Antibody Fv variants against a YcfA family protein

A histidine in a loop, flanked by glycine and proline, marks the site this antibody Fv is modelled against on a YcfA family protein from Actinomycetota. Charged side chains and a hydrophobic helical patch lie nearby. All structures and binding outcomes here are computer predictions, not measurements.

Target sequence: MGTKTSFPALKPAQLMAVLQREPLAYEIVRQRGSHRRLRSRNGHPDIGFSFHGGITLPPGLVRKVLVGDVGLSEDVARSLL

Starting Fv: VH: QVQLLESGAVLARPGTSVKISCKASGFIFVLYLIHWVKQRPGQGLEWIGGNFAEYGKTMYDPKFQGRVTITADTSTSTVFMELSSLRSEDTAVYYCARQTRYGLGYWGQGTLVTVSS VL: DIQMTQSPSSLSASVGDRVTITCKASQDIYDYLSWYQQKPEKAPKSLIYYASKLVDGVPSRFSGSGSGTDYTLTISSLQPEDFATYYCLQTDTLEVTFGGGTKVEIK

HC and LC mark the antibody's heavy and light chains, each numbered sequentially. Residues without a chain label belong to the target. The baseline is the best design so far, and each variant is built on it and compared with it.

Variant 1 is HC Y55→W/HC T100→F/LC Y32→T. HC Y55, in CDR-H2, hydrogen-bonds to H44 and lies against H44, P45 and G71. HC T100, in CDR-H3, grazes R41 and N42, and LC Y32, in CDR-L1, rests on R41. Predicted affinity falls sharply. No reliable binding geometry emerges, so the individual effects cannot be separated.

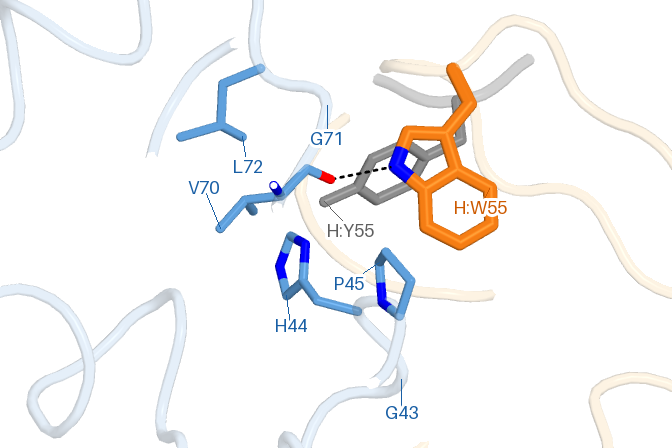
HC Y55→W near H44, P45 and G71, with the old side chain gray, the new one orange and target residues blue. The close-ups each come from a single predicted structure, whose polar contacts are dashed; the text counts only contacts that most of the models share.

Variant 2, HC Y55→F, changes only the tyrosine bonded to H44. It scores far below the baseline, and the complex cannot be placed with confidence. Phenylalanine lacks just the hydroxyl, which suggests that a ring alone is insufficient and the bond to H44 helps anchor the Fv.

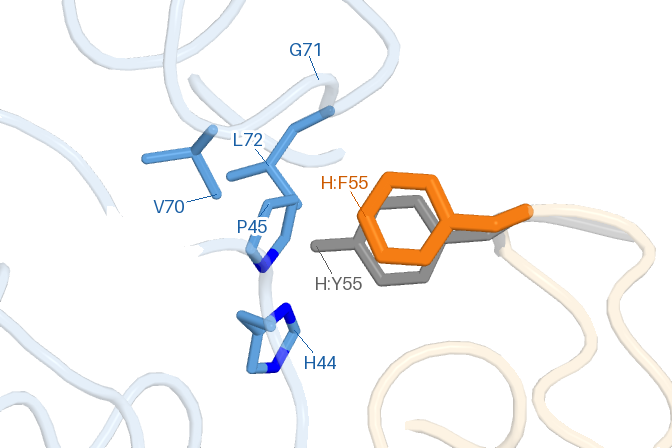
HC Y55→F beside H44, P45 and G71.

Variant 3 is HC Y32→L. This CDR-H1 tyrosine hydrogen-bonds to E22 and sits against P23 and N42. Predicted affinity drops steeply, and the model settles on no dependable arrangement. Leucine offers neither a flat ring for the proline nor a donor for the glutamate, and either loss could matter.

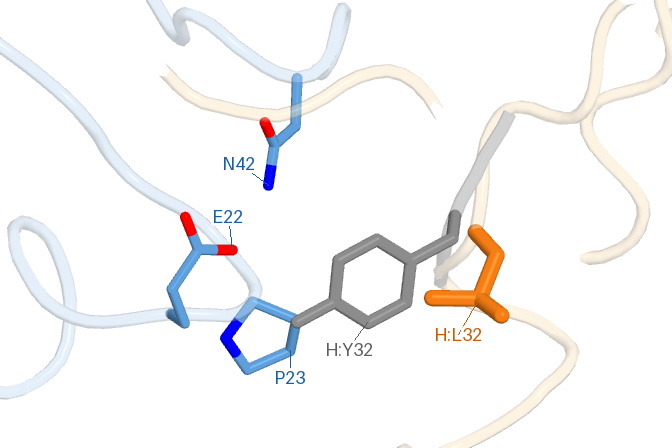
HC Y32→L with E22, P23 and N42.

Variant 4, LC T91→D, alters a CDR-L3 residue with no stable target contact. Predicted affinity rises, and this becomes the baseline. The aspartate only brushes R41, while HC Q99 gains contact with N42. A negative charge near the arginine plausibly helps, though so light a contact leaves the reason uncertain.

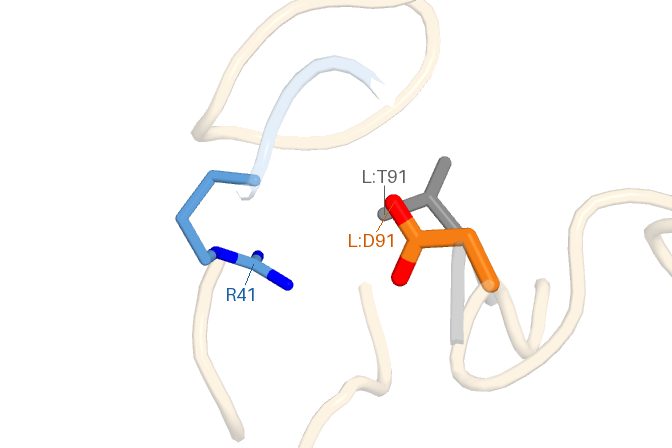
LC T91→D and target R41.

Variant 5 is HC L31→P. The CDR-H1 leucine nestles among P23, H44 and the helical residues V76 and L80, with a backbone hydrogen bond to H44. The result scores well below the baseline. Proline keeps that bond and reaches P23 and V76, but no longer packs against H44 or L80. HC E54 loses its bond to the S73 side chain, and new bonds elsewhere, to V70 and E27, do not compensate. Proline is probably too short to fill this hydrophobic patch.

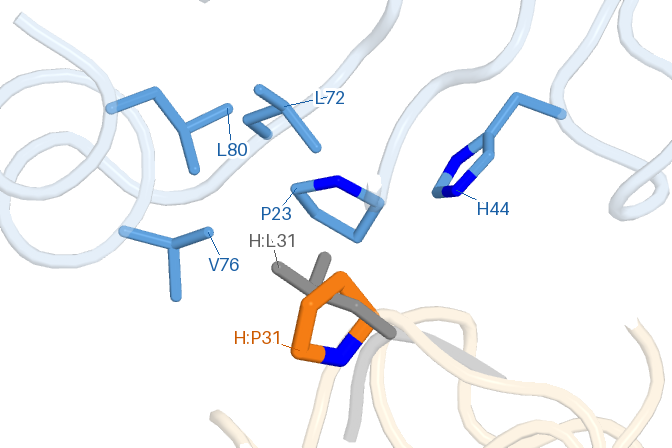
HC L31→P among P23, H44, V76 and L80.

Variant 6, HC Y32→Q, replaces the tyrosine that spans E22, P23 and N42. The fall in predicted affinity is large. Glutamine can donate hydrogen bonds, yet makes no lasting target contact here. Considered with the leucine result, this suggests that tyrosine's shape and reach matter as well as its polarity.

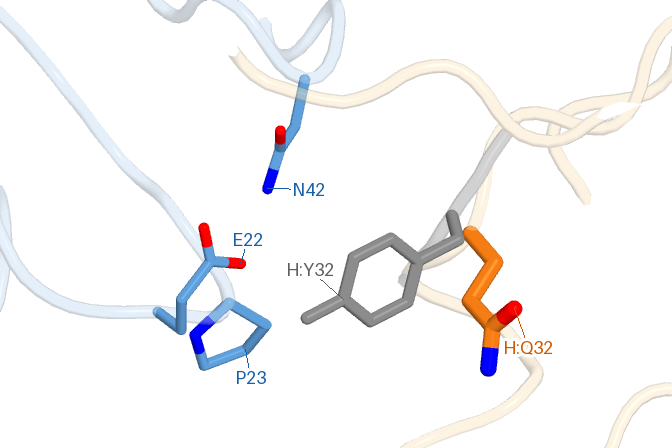
HC Y32→Q facing E22, P23 and N42.

Variant 7 is LC Y32→R, at the ring resting on R41. It scores about level with the baseline and is not kept. Arginine also lies against R41, and LC Y50 gains a hydrogen bond to E27. Flat guanidinium groups can stack despite their like charges, which may explain the tolerance.

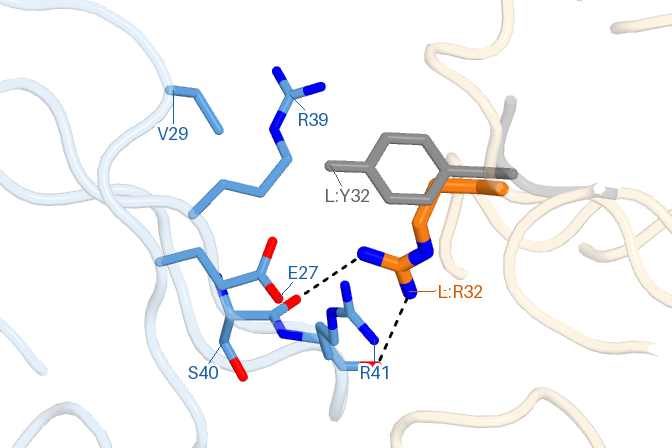
LC Y32→R near E27, R39 and R41.

Variant 8 combines HC Y32→F/HC Y55→K/LC L94→V. The tyrosines bond to E22 and H44 respectively, and LC L94, in CDR-L3, touches G43. Predicted affinity falls a long way, with no trustworthy model of the complex. Losing both tyrosine hydroxyls is a likely cause, but no single change can be blamed.

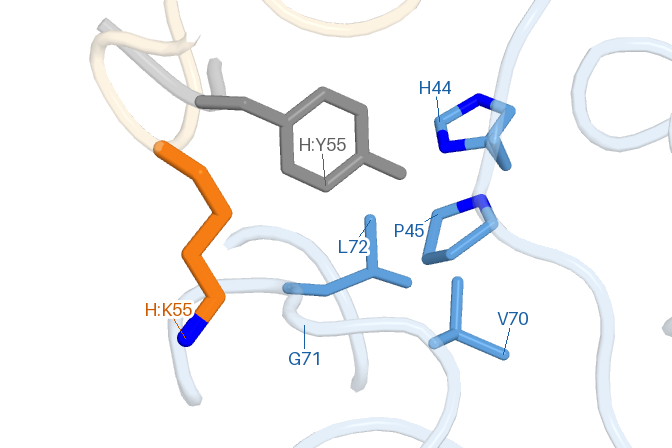
HC Y55→K beside H44, P45, G71 and L72.

Variant 9 is HC R101→F. This CDR-H3 arginine forms a salt bridge with E22, lies along A25 and R41, and makes backbone hydrogen bonds with R41 and N42. The variant scores far below the baseline. Phenylalanine retains only the R41 contacts. A neutral ring cannot pair with E22, which probably accounts for much of the loss.

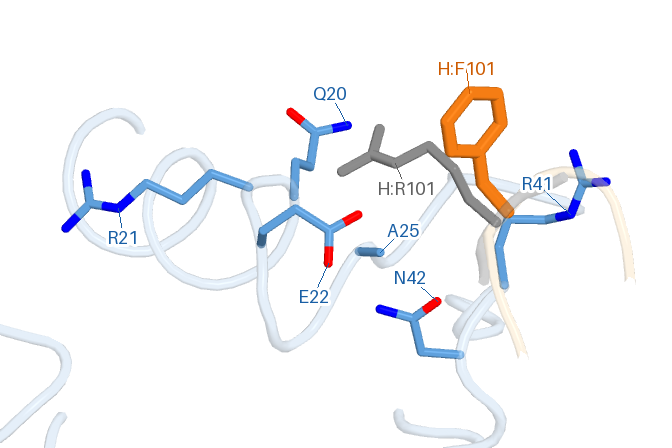
HC R101→F with E22, A25, R41 and N42.

Variant 10 is HC V30→T/HC Y32→F/HC R101→K. HC V30, in CDR-H1, skims V76, while the other two both engage E22. Predicted affinity drops heavily. The threonine makes no consistent contact, the phenylalanine stays against P23 and N42, and the lysine holds only R41. Neither bond to E22 survives, even with a positive charge retained. That may explain the drop, although the changes are not isolated.

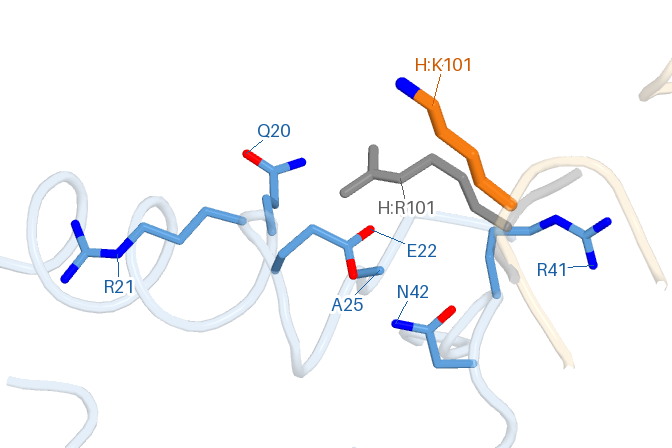
HC R101→K near E22, A25, R41 and N42.

Variant 11 is HC Y32→S/HC F52→Y/HC Y102→W. HC Y32 bonds to E22, HC F52 in CDR-H2 covers G43 and H44, and HC Y102 in CDR-H3 just reaches R41. It scores much lower than the baseline, and its placement is uncertain. Shrinking HC Y32 could be enough, given the earlier single changes there, so little is learned about the other two.

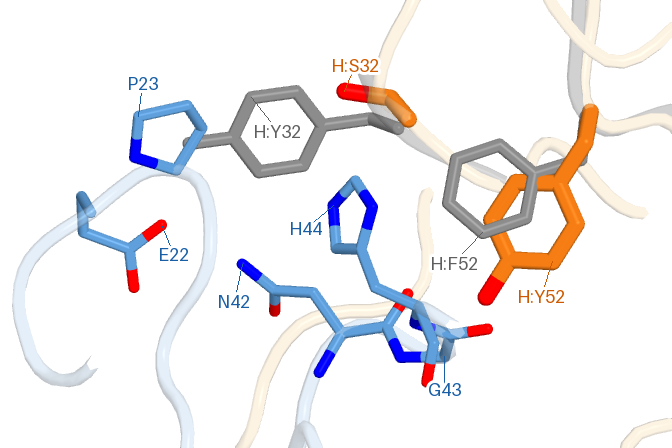
HC F52→Y/HC Y32→S laid onto the earlier design's pose, with E22, P23, N42, G43 and H44.

Variant 12 is HC L33→I/HC T100→S/LC D92→V. HC L33, in CDR-H1, grazes N42, HC T100 grazes R41 and N42, and LC D92, in CDR-L3, forms a salt bridge with R39. Predicted affinity rises, and all three changes carry forward. The isoleucine lightly touches N42 and G43, the serine keeps its faint contacts, and the valine has no regular partner. HC Y55 trades contact with L72 for a hydrogen bond to the V70 backbone. The R39 salt bridge appears dispensable here, but the contacts do not reveal which change helps.

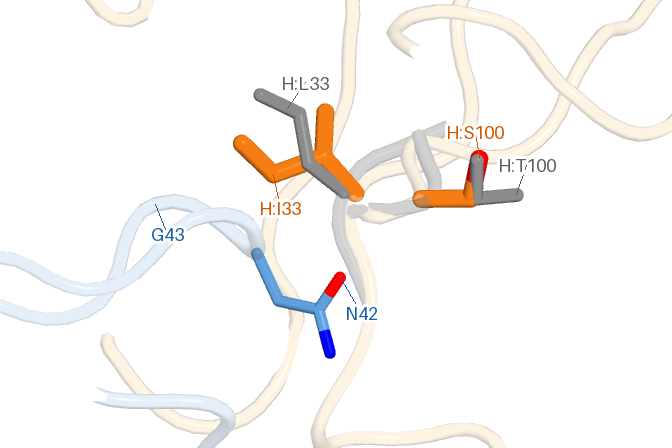
HC T100→S/HC L33→I beside N42 and G43.

Variant 13, HC F52→L, swaps the ring covering G43 and H44. Predicted affinity is essentially unchanged, and the baseline stays. Leucine touches G43 but not H44, while HC I33 takes over from HC Q99 against N42, and new bonds form to E22 and E27. A smaller hydrophobic side chain seems adequate, perhaps helped by these adjustments.

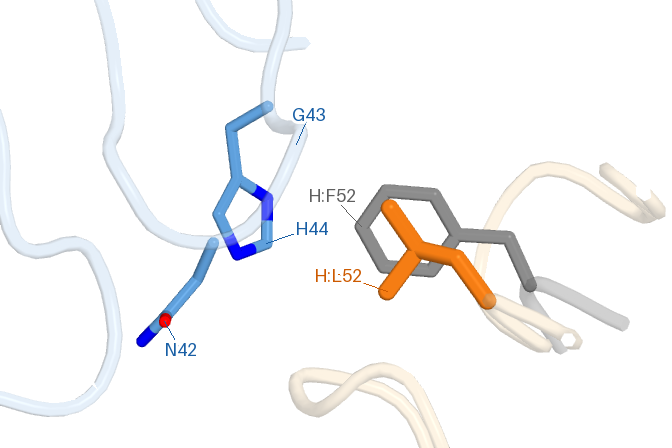
HC F52→L near N42, G43 and H44.

Variant 14 is HC L31→Y, at the leucine among P23, H44, V76 and L80. This scores far below the baseline. Tyrosine keeps the backbone bond and adds a hydrogen bond to S79, but stops packing against H44. HC E54 loses its bond to the S73 side chain, and LC D91 loses a salt bridge it makes with R41 in the baseline. The larger ring may shift the whole Fv. As with proline, a poorer fit than leucine's is the likely problem.

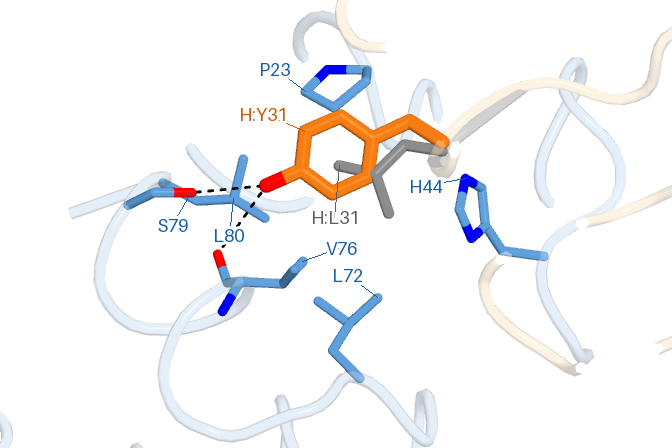
HC L31→Y among P23, H44, V76, S79 and L80.

Variant 15 is HC Y32→A/HC F52→S/LC V92→I. The two rings cover the E22, P23 and N42 surface and the G43–H44 turn, while LC V92 has no settled contact. Predicted affinity falls severely, and no convincing complex is obtained. Removing both rings probably strips away too much packing, though their shares are unknown.

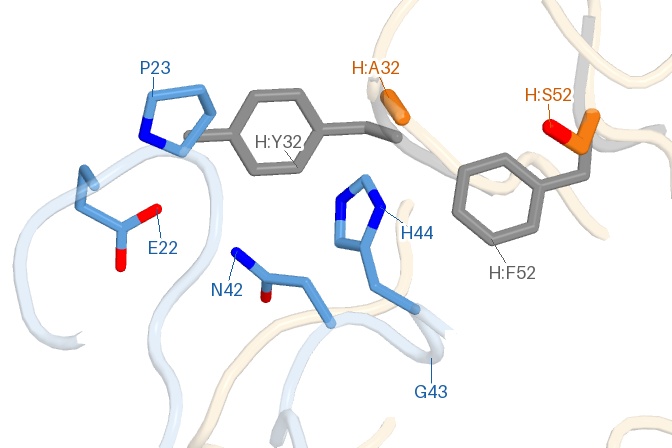
HC Y32→A/HC F52→S laid onto the earlier design's pose, with E22, P23, N42, G43 and H44.

The best design overall is variant 12, carrying HC L33→I/HC T100→S/LC T91→D/LC D92→V. It scores above the starting Fv, and its interface is predicted with confidence.

Final Fv: VH: QVQLLESGAVLARPGTSVKISCKASGFIFVLYIIHWVKQRPGQGLEWIGGNFAEYGKTMYDPKFQGRVTITADTSTSTVFMELSSLRSEDTAVYYCARQSRYGLGYWGQGTLVTVSS VL: DIQMTQSPSSLSASVGDRVTITCKASQDIYDYLSWYQQKPEKAPKSLIYYASKLVDGVPSRFSGSGSGTDYTLTISSLQPEDFATYYCLQDVTLEVTFGGGTKVEIK

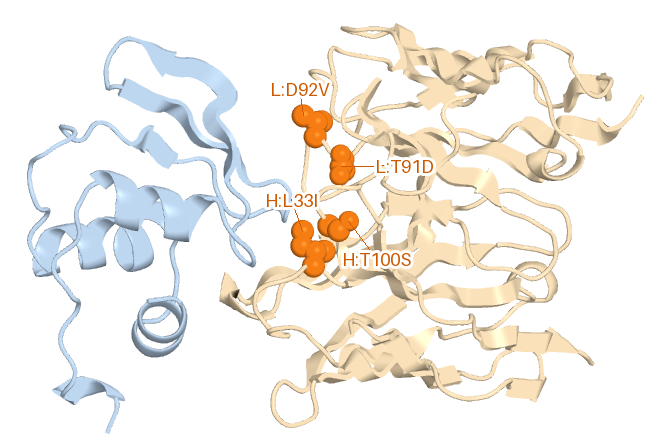
The final complex, with the target pale blue, the Fv pale orange and side chains that differ from the start as orange spheres.

The predictions favor a binder that holds both the H44 loop and E22. That means tyrosine at HC 55, with its hydroxyl available to H44, and tyrosine at HC 32 and arginine at HC 101 to engage E22. Leucine at HC 31 suits the hydrophobic patch of P23, V76 and L80, and aspartate at LC 91 complements R41. HC E54 bonds to S73, but its importance is not tested directly. There is latitude at HC 52, which takes phenylalanine or leucine, and at LC 32, which takes tyrosine or arginine, while a salt bridge to R39 appears optional. The predictions argue against removing either key tyrosine's hydroxyl, giving up the bonds to E22, or putting proline or a bulky ring at HC 31.